A methionine sits on a helix of this target, a bacterial DeoR/GlpR transcriptional regulator, offering a flexible, oily side chain on a surface rich in charged residues. The binder is a nanobody whose CDR3 loop lies against that helix. All structures and binding effects described here are computed predictions, not experimental measurements.

The target: MSFAPEVTTIVVGGILRRRTSSLVDMLSPDMLRRLHIDVAFLSCRGFTFANGMMESDLREAQLKRAMAMAAQRTVALIDTSKFGQPYTASSLLPEEVDELITGDELAPDARAQLQELGIETEYV

The starting nanobody, numbered sequentially rather than by an antibody scheme: QVQLVESGGGSAQPGGSLRLSCAVSGSTSSIKRMGWFRQAPGKQRELVARILRAYGITNYADSVKGRFTISRDNGWNTVYLQSNSLKPEDSAVYYCNVTTVSLELNSYLKYWGQGTQVTVSS

Predicted starting complex, target first:
Amino acid sequence: MSFAPEVTTIVVGGILRRRTSSLVDMLSPDMLRRLHIDVAFLSCRGFTFANGMMESDLREAQLKRAMAMAAQRTVALIDTSKFGQPYTASSLLPEEVDELITGDELAPDARAQLQELGIETEYV
Amino acid sequence: QVQLVESGGGSAQPGGSLRLSCAVSGSTSSIKRMGWFRQAPGKQRELVARILRAYGITNYADSVKGRFTISRDNGWNTVYLQSNSLKPEDSAVYYCNVTTVSLELNSYLKYWGQGTQVTVSS
Repeated sequence: MSFAPEVTTIVVGGILRRRTSSLVDMLSPDMLRRLHIDVAFLSCRGFTFANGMMESDLREAQLKRAMAMAAQRTVALIDTSKFGQPYTASSLLPEEVDELITGDELAPDARAQLQELGIETEYV
Repeated sequence: QVQLVESGGGSAQPGGSLRLSCAVSGSTSSIKRMGWFRQAPGKQRELVARILRAYGITNYADSVKGRFTISRDNGWNTVYLQSNSLKPEDSAVYYCNVTTVSLELNSYLKYWGQGTQVTVSS
């Protein structure tokens, strides 16, 4: 995880699995209420329009969901290769994703679906 | 728990305007976003506009961009939809929607109003 001097930022990615056991255990509703999280940047293993952001590990999905709900602002980081890739567990359903950053090569059909869902998307 | 009451619907001529309001009662501190959806007969409910609590970020359906504006009061007790340059295809029942966060339930909770009819004559 990394922090900016004037903003509390939490970055949750795939590398947290071995080191997140104590973090997951710490992230009770009471602890999350005591944290002030301005922005959470969340990745996922795959994304589908049926099931949203998906992980192969249930604990990782639940951690990402808890961080998204505790943060004032959530930004999904989903490269184009992850679209259409289902996995075991959802962290956020498609309608629960507020903002998304993805590659500018994303196919027009997927762009249209993101827009229909009201997901504020930046193509980079 | 949150209760929602829409108002401001009615009839308009093409090119006219309506201002929809949604009164929000109950606990508002856990609101993450508010929005407006609409449903025309025989169609699925679709997003029209939404506003996030974080910095007031807004999103609009392509069909209403530049014509509709979502806003809210400072206390998050009322969300508005200013609907300008109305077209017959804007005719629908408009629903206010509020999403709250429950950290204890690890869930987003969605609340819907009863809806208000907007009819734009052809």

Each variant is built on the working design, the best so far, and compared with it. Swaps are always in the binder.

What does Glu104Asp do at the tip of CDR3? The glutamate rests against target Pro29 and forms a salt bridge with target Arg33. Shortening it is predicted to be neutral, so Glu104 stays. Aspartate gives up the proline but keeps the salt bridge, suggesting that charge matters more than reach.

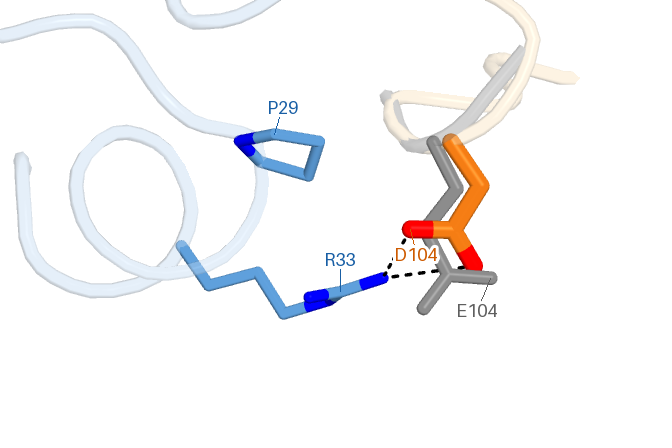
Glu104Asp beside target Pro29 and Arg33, with the old side chain in gray, the new one in orange and target residues in blue. Only one of the repeated predictions is pictured each time, with dashes for its possible hydrogen bonds; the text goes by what most predictions agree on, which may be fewer bonds.

How do Ser107Gln and Tyr108Val fare together? In CDR3, Ser107 only grazes target Arg65 and Met69, while Tyr108 lies against both, along with target Leu92 and Glu96. The predicted effect is negative, and neither swap is kept. The variant has no reliable docked position. Losing the broad ring is a plausible cause, but the glutamine could also be responsible.

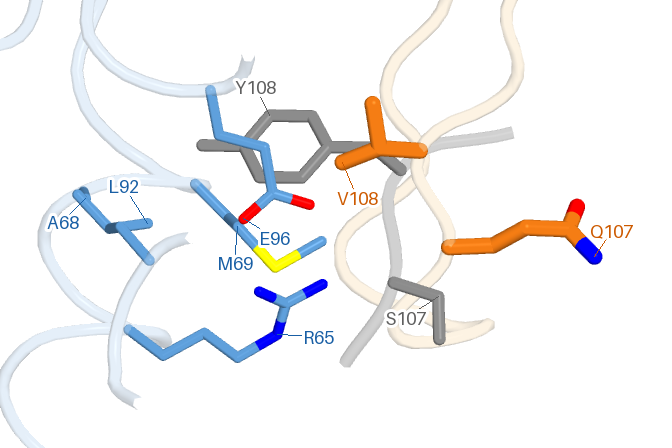
Ser107Gln and Tyr108Val with target Arg65, Ala68, Met69, Leu92 and Glu96.

What about Asn106Phe? This CDR3 asparagine touches target Arg65 and Met69, and its backbone hydrogen-bonds to the arginine. Predicted affinity increases greatly, and the variant becomes the working design. The hydrogen bond goes, but the ring spreads across target Gln62, Arg65, Ala66 and Met69. A nonpolar side chain probably covers this helix face better than an amide, which is costly to pull out of water.

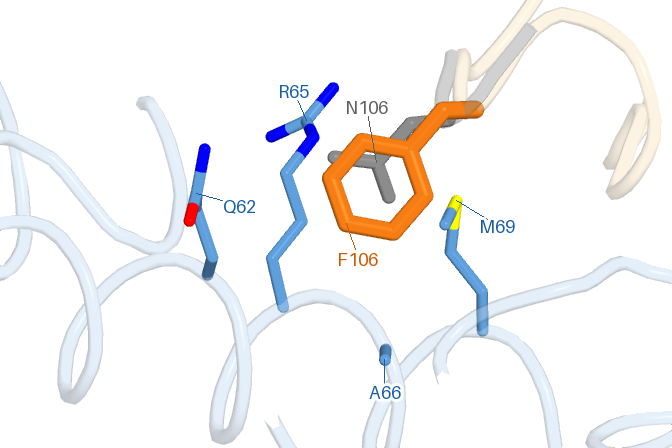
Asn106Phe with target Gln62, Arg65, Ala66 and Met69.

How does the same ring do as Leu103Phe? The CDR3 leucine nestles among target Pro29, Leu32, Arg33 and Met69. The swap is predicted to be neutral and is not adopted. Phenylalanine keeps those neighbors and adds target Ala70, while contacts shuffle elsewhere. Leucine may already cover the useful part of this patch.

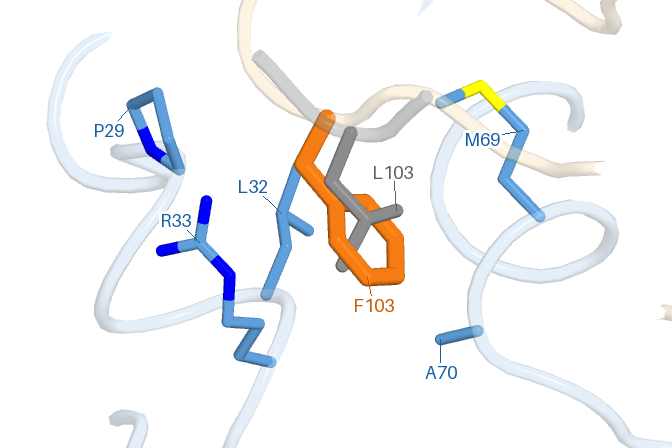
Leu103Phe with target Pro29, Leu32, Arg33, Met69 and Ala70.

What happens with Val101Trp? Here a compact CDR3 valine leans on target Met69. Predicted affinity decreases sharply, so the valine remains. No convincing bound arrangement emerges, perhaps because the bulky indole cannot fit between loop and helix.

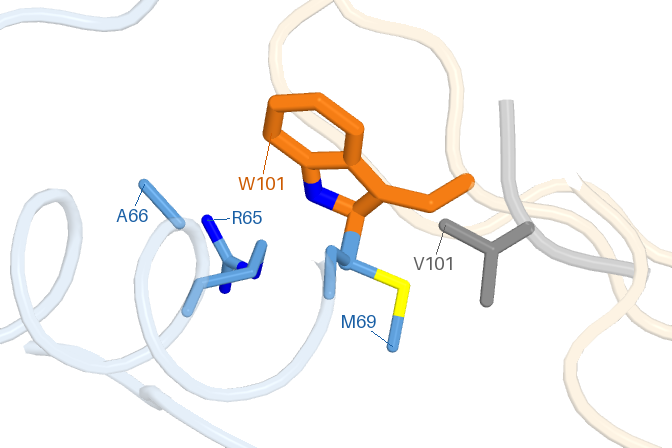
Val101Trp with target Arg65, Ala66 and Met69.

What does Tyr108Phe change? It removes just the hydroxyl from the ring touching target Arg65, Met69, Leu92 and Glu96. This is predicted to be deleterious, and tyrosine stays. Phenylalanine holds the same contacts and adds target Ala68, so packing does not explain the loss. The hydroxyl may serve a polar role, since in some other models it is Tyr108 that hydrogen-bonds to the backbone of target Met69.

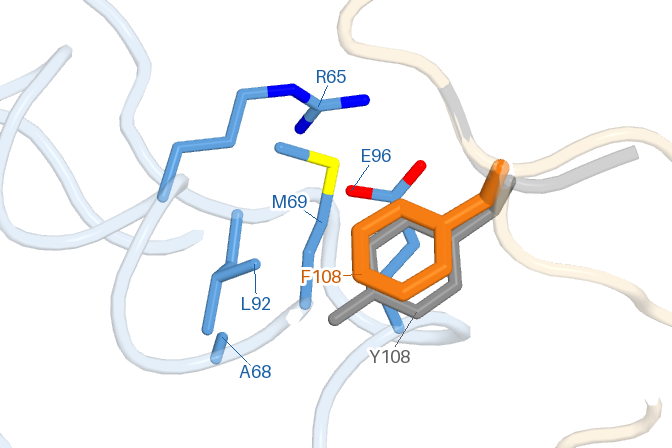
Tyr108Phe with target Arg65, Ala68, Met69, Leu92 and Glu96.

How does Phe106Leu compare? The phenylalanine covers target Gln62, Arg65, Ala66 and Met69. Predicted affinity is essentially unchanged, and Phe106 is retained. Leucine misses Gln62 but touches the rest and recovers the backbone hydrogen bond to Arg65, although binder Lys32 and Tyr108 lose some contacts. The position seems to reward nonpolar bulk, aromatic or not.

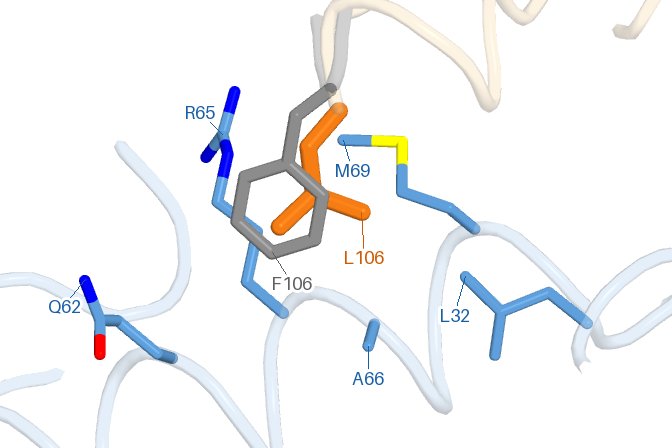
Phe106Leu with target Leu32, Gln62, Arg65, Ala66 and Met69.

And Glu104Ile? This replaces the acid that touches target Pro29 and pairs with target Arg33. The predicted effect is negative, so the swap is dropped. Isoleucine still meets the proline but cannot make a salt bridge. Together with the neutral aspartate result, this points to negative charge as the useful feature.

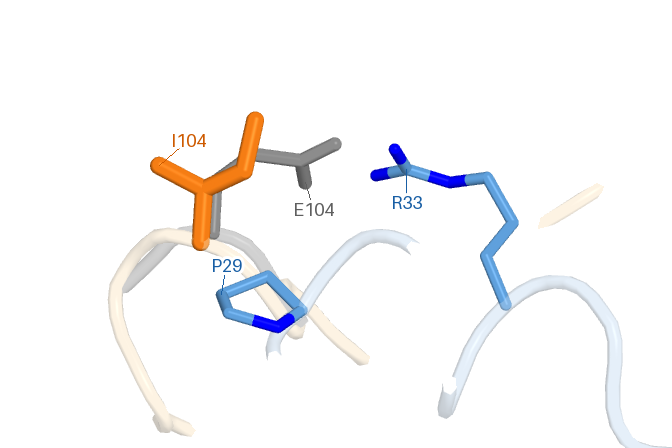
Glu104Ile with target Pro29 and Arg33.

Over in CDR1, what does Lys32Asn do? The lysine donates a hydrogen bond to the backbone of target Ala68. Predicted affinity decreases, and Lys32 stays. Asparagine loses that bond and only brushes target Asp98. It is probably too short, and it lacks the positive charge that would suit a nearby acid.

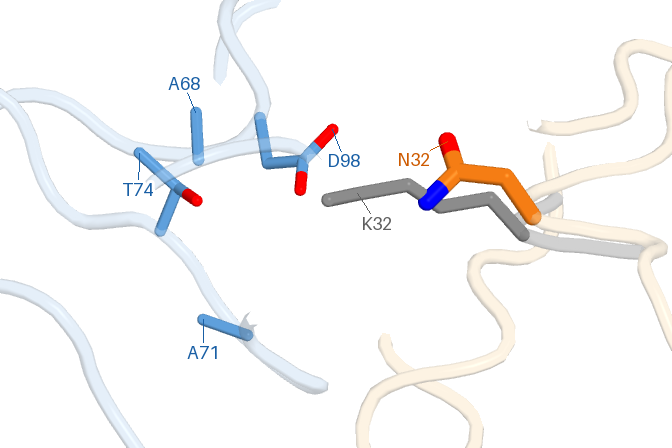
Lys32Asn with target Ala68, Ala71, Thr74 and Asp98.

What comes of Ser102Tyr? This CDR3 serine makes only glancing contact with target Met69. The swap is predicted to be deleterious and is set aside. Tyrosine finds no lasting partner on the target. Meanwhile, binder Lys32 loses its hydrogen bond and Phe106 shifts from target Gln62 toward Leu32, so the ring may be disturbing how the loop sits.

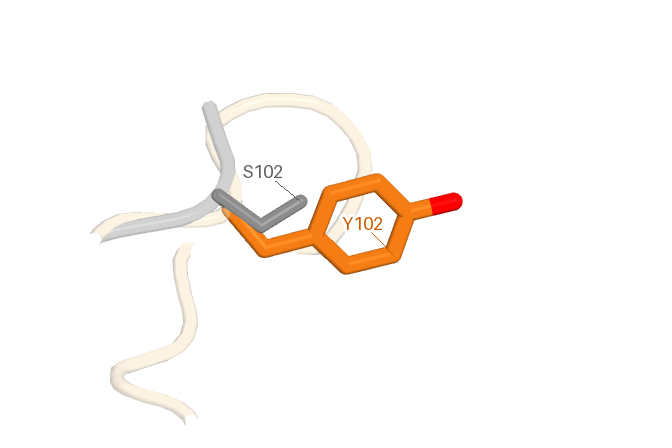
Ser102Tyr, with no target residue close enough to be drawn.

How do Thr99Leu and Ser107Ala fare as a pair? Both are in CDR3, where Thr99 has no consistent target contact and Ser107 skims target Arg65 and Met69. The predicted effect is positive, and both swaps join the working design. Leu99 just reaches target Glu95, and Ala107 is as peripheral as the serine was, so their own contacts explain little.

Elsewhere, binder Lys32 gains a hydrogen bond to target Thr74, Leu47 meets target Gly118 in place of Asn59, and Leu52 meets target Arg73 in place of Tyr55. The pair may settle the loop into a better shape, but neither swap can be credited alone.

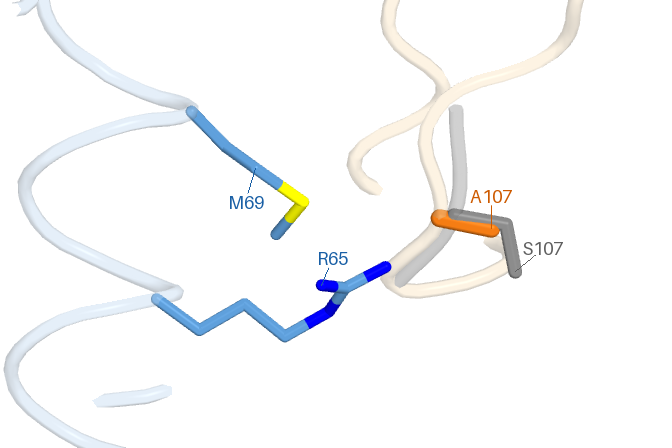
Ser107Ala with target Arg65 and Met69.

What is the effect of Arg33Ser? The binder's own Arg33, in CDR1, hydrogen-bonds to the backbone of target Glu95 and forms a salt bridge with target Asp98. Predicted affinity decreases, so the arginine is kept. Serine makes no persistent target contact, and binder Lys32, Leu52 and Asn59 also lose interactions. A short, uncharged side chain apparently cannot engage this acidic stretch.

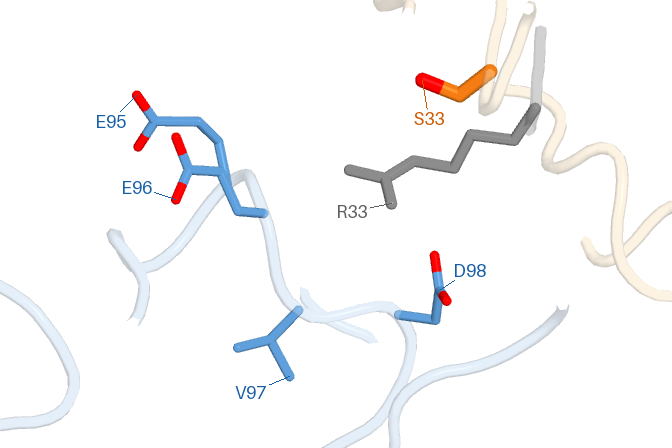
Arg33Ser with target Glu95, Glu96, Val97 and Asp98.

What about Glu104Met combined with Phe106Ile? The glutamate contacts target Pro29 and Arg33, and the phenylalanine lies along the helix from target Gln62 to Met69. The predicted effect is strongly negative, and both swaps are discarded. The complex cannot be modelled with confidence. Methionine removes a charge that already appeared useful, and isoleucine, branching close to the backbone, may fit less well than leucine did. Their shares cannot be separated.

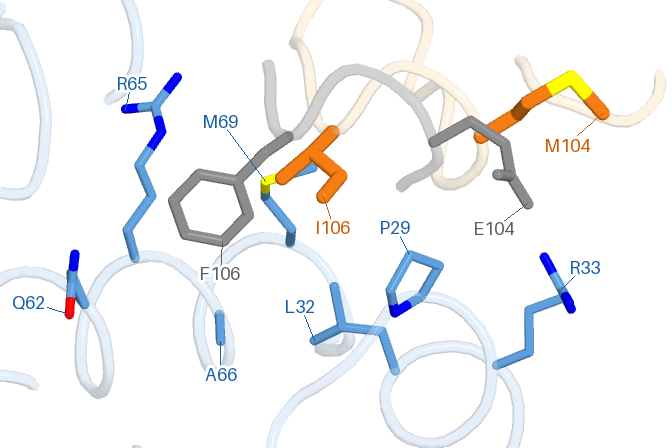
Glu104Met and Phe106Ile with target Pro29, Leu32, Arg33, Gln62, Arg65, Ala66 and Met69.

In CDR2, how does Ile57Glu fare? The isoleucine rests on target Arg73. The swap is predicted to be neutral, leaving Ile57 in place. Glutamate forms a salt bridge with that arginine but also comes close to target Glu99, so attraction and repulsion may roughly cancel.

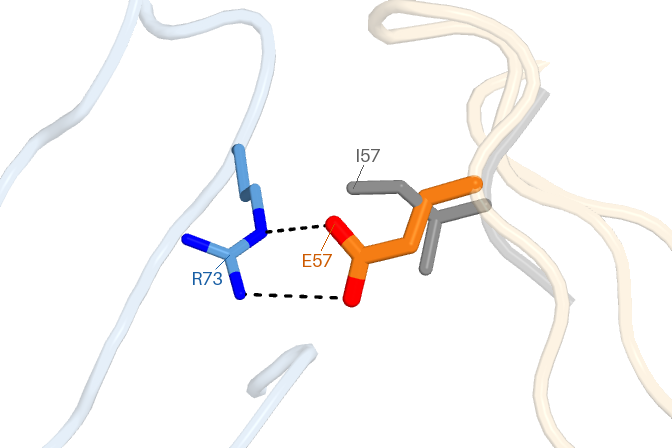
Ile57Glu with target Arg73.

What does Arg33His do? Again the starting point is the binder arginine that engages target Asp98 and the backbone of Glu95. The change is predicted to be deleterious and is not kept. Histidine preserves the backbone hydrogen bond but loses the salt bridge, and binder Lys32 and Arg50 lose hydrogen bonds too. As with serine, the likely problem is the missing long, positively charged side chain, since histidine is mostly uncharged at neutral pH.

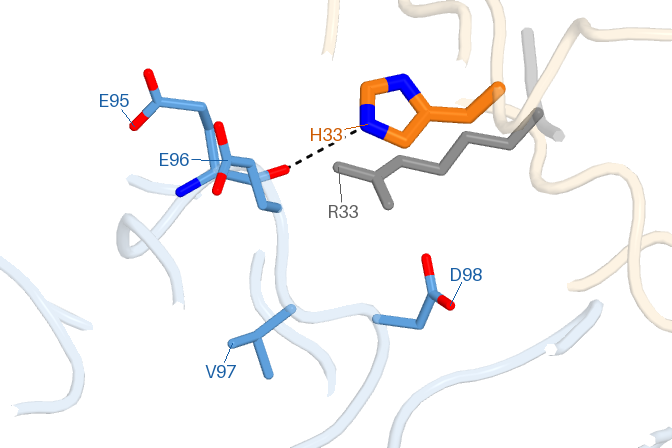
Arg33His with target Glu95, Glu96, Val97 and Asp98.

What happens with Leu52Tyr? This CDR2 leucine sits against target Arg73 and Asp98. Predicted affinity decreases steeply, so leucine stays. Tyrosine touches Asp98 and hydrogen-bonds to its backbone, but leaves Arg73. Hydrogen bonds also disappear from binder Lys32 to target Thr74, from Arg50 to the Asp98 backbone, and from Asn59 to target Glu120. The larger ring probably displaces its neighbors, costing more than it brings.

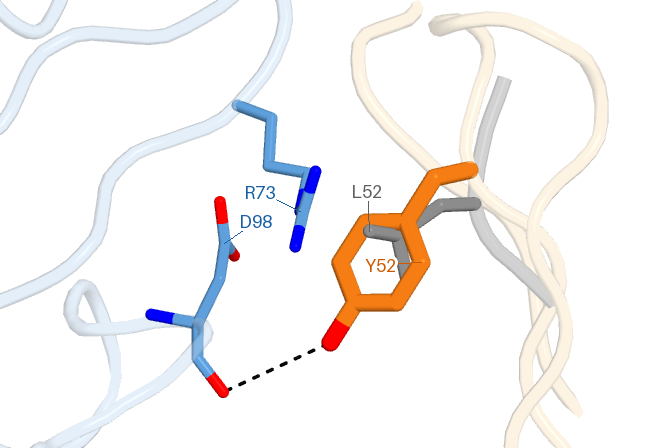
Leu52Tyr with target Arg73 and Asp98.

The best design overall carries Thr99Leu, Asn106Phe and Ser107Ala. Its predicted affinity is far higher than that of the starting nanobody, and its interface is modelled with confidence.

The final sequence: QVQLVESGGGSAQPGGSLRLSCAVSGSTSSIKRMGWFRQAPGKQRELVARILRAYGITNYADSVKGRFTISRDNGWNTVYLQSNSLKPEDSAVYYCNVLTVSLELFAYLKYWGQGTQVTVSS

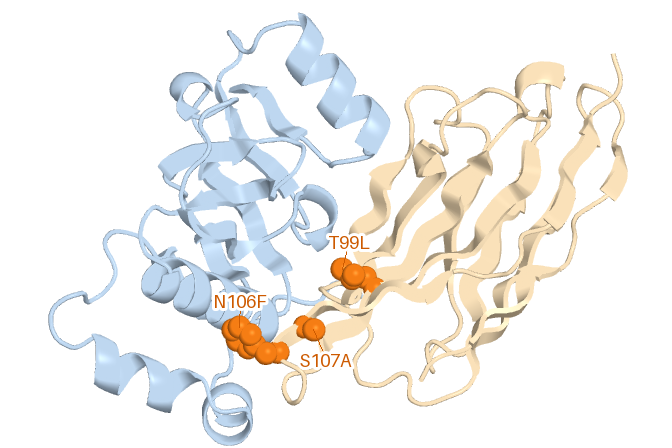
The final complex, with the target in pale blue, the binder in pale orange and side chains that differ from the start as orange spheres.

For this target, the predictions favor a well-fitted nonpolar cover over Met69 and its surroundings. On the binder, that means phenylalanine or leucine at 106, the source of the largest gain, and either of the two at 103. Compact valine suits 101, while tyrosine beats phenylalanine at 108. Leu99 and Ala107 are favored as a pair.

Around that patch, the predictions favor complementary charges with enough reach: an acid at binder 104 for target Arg33, and binder Lys32 and Arg33, which both pair with target Asp98 in the final model. Binder Leu52 fits against target Arg73 and Asp98. Binder Arg50, Asn59 and Lys110 add polar contacts, though none was varied.

The predictions argue against large aromatics at binder positions 52, 101 and 102, and against removing the charges at 32, 33 and 104. They also give little reason to add a salt bridge beside a like charge, or a hydrogen bond that comes at the expense of its neighbors.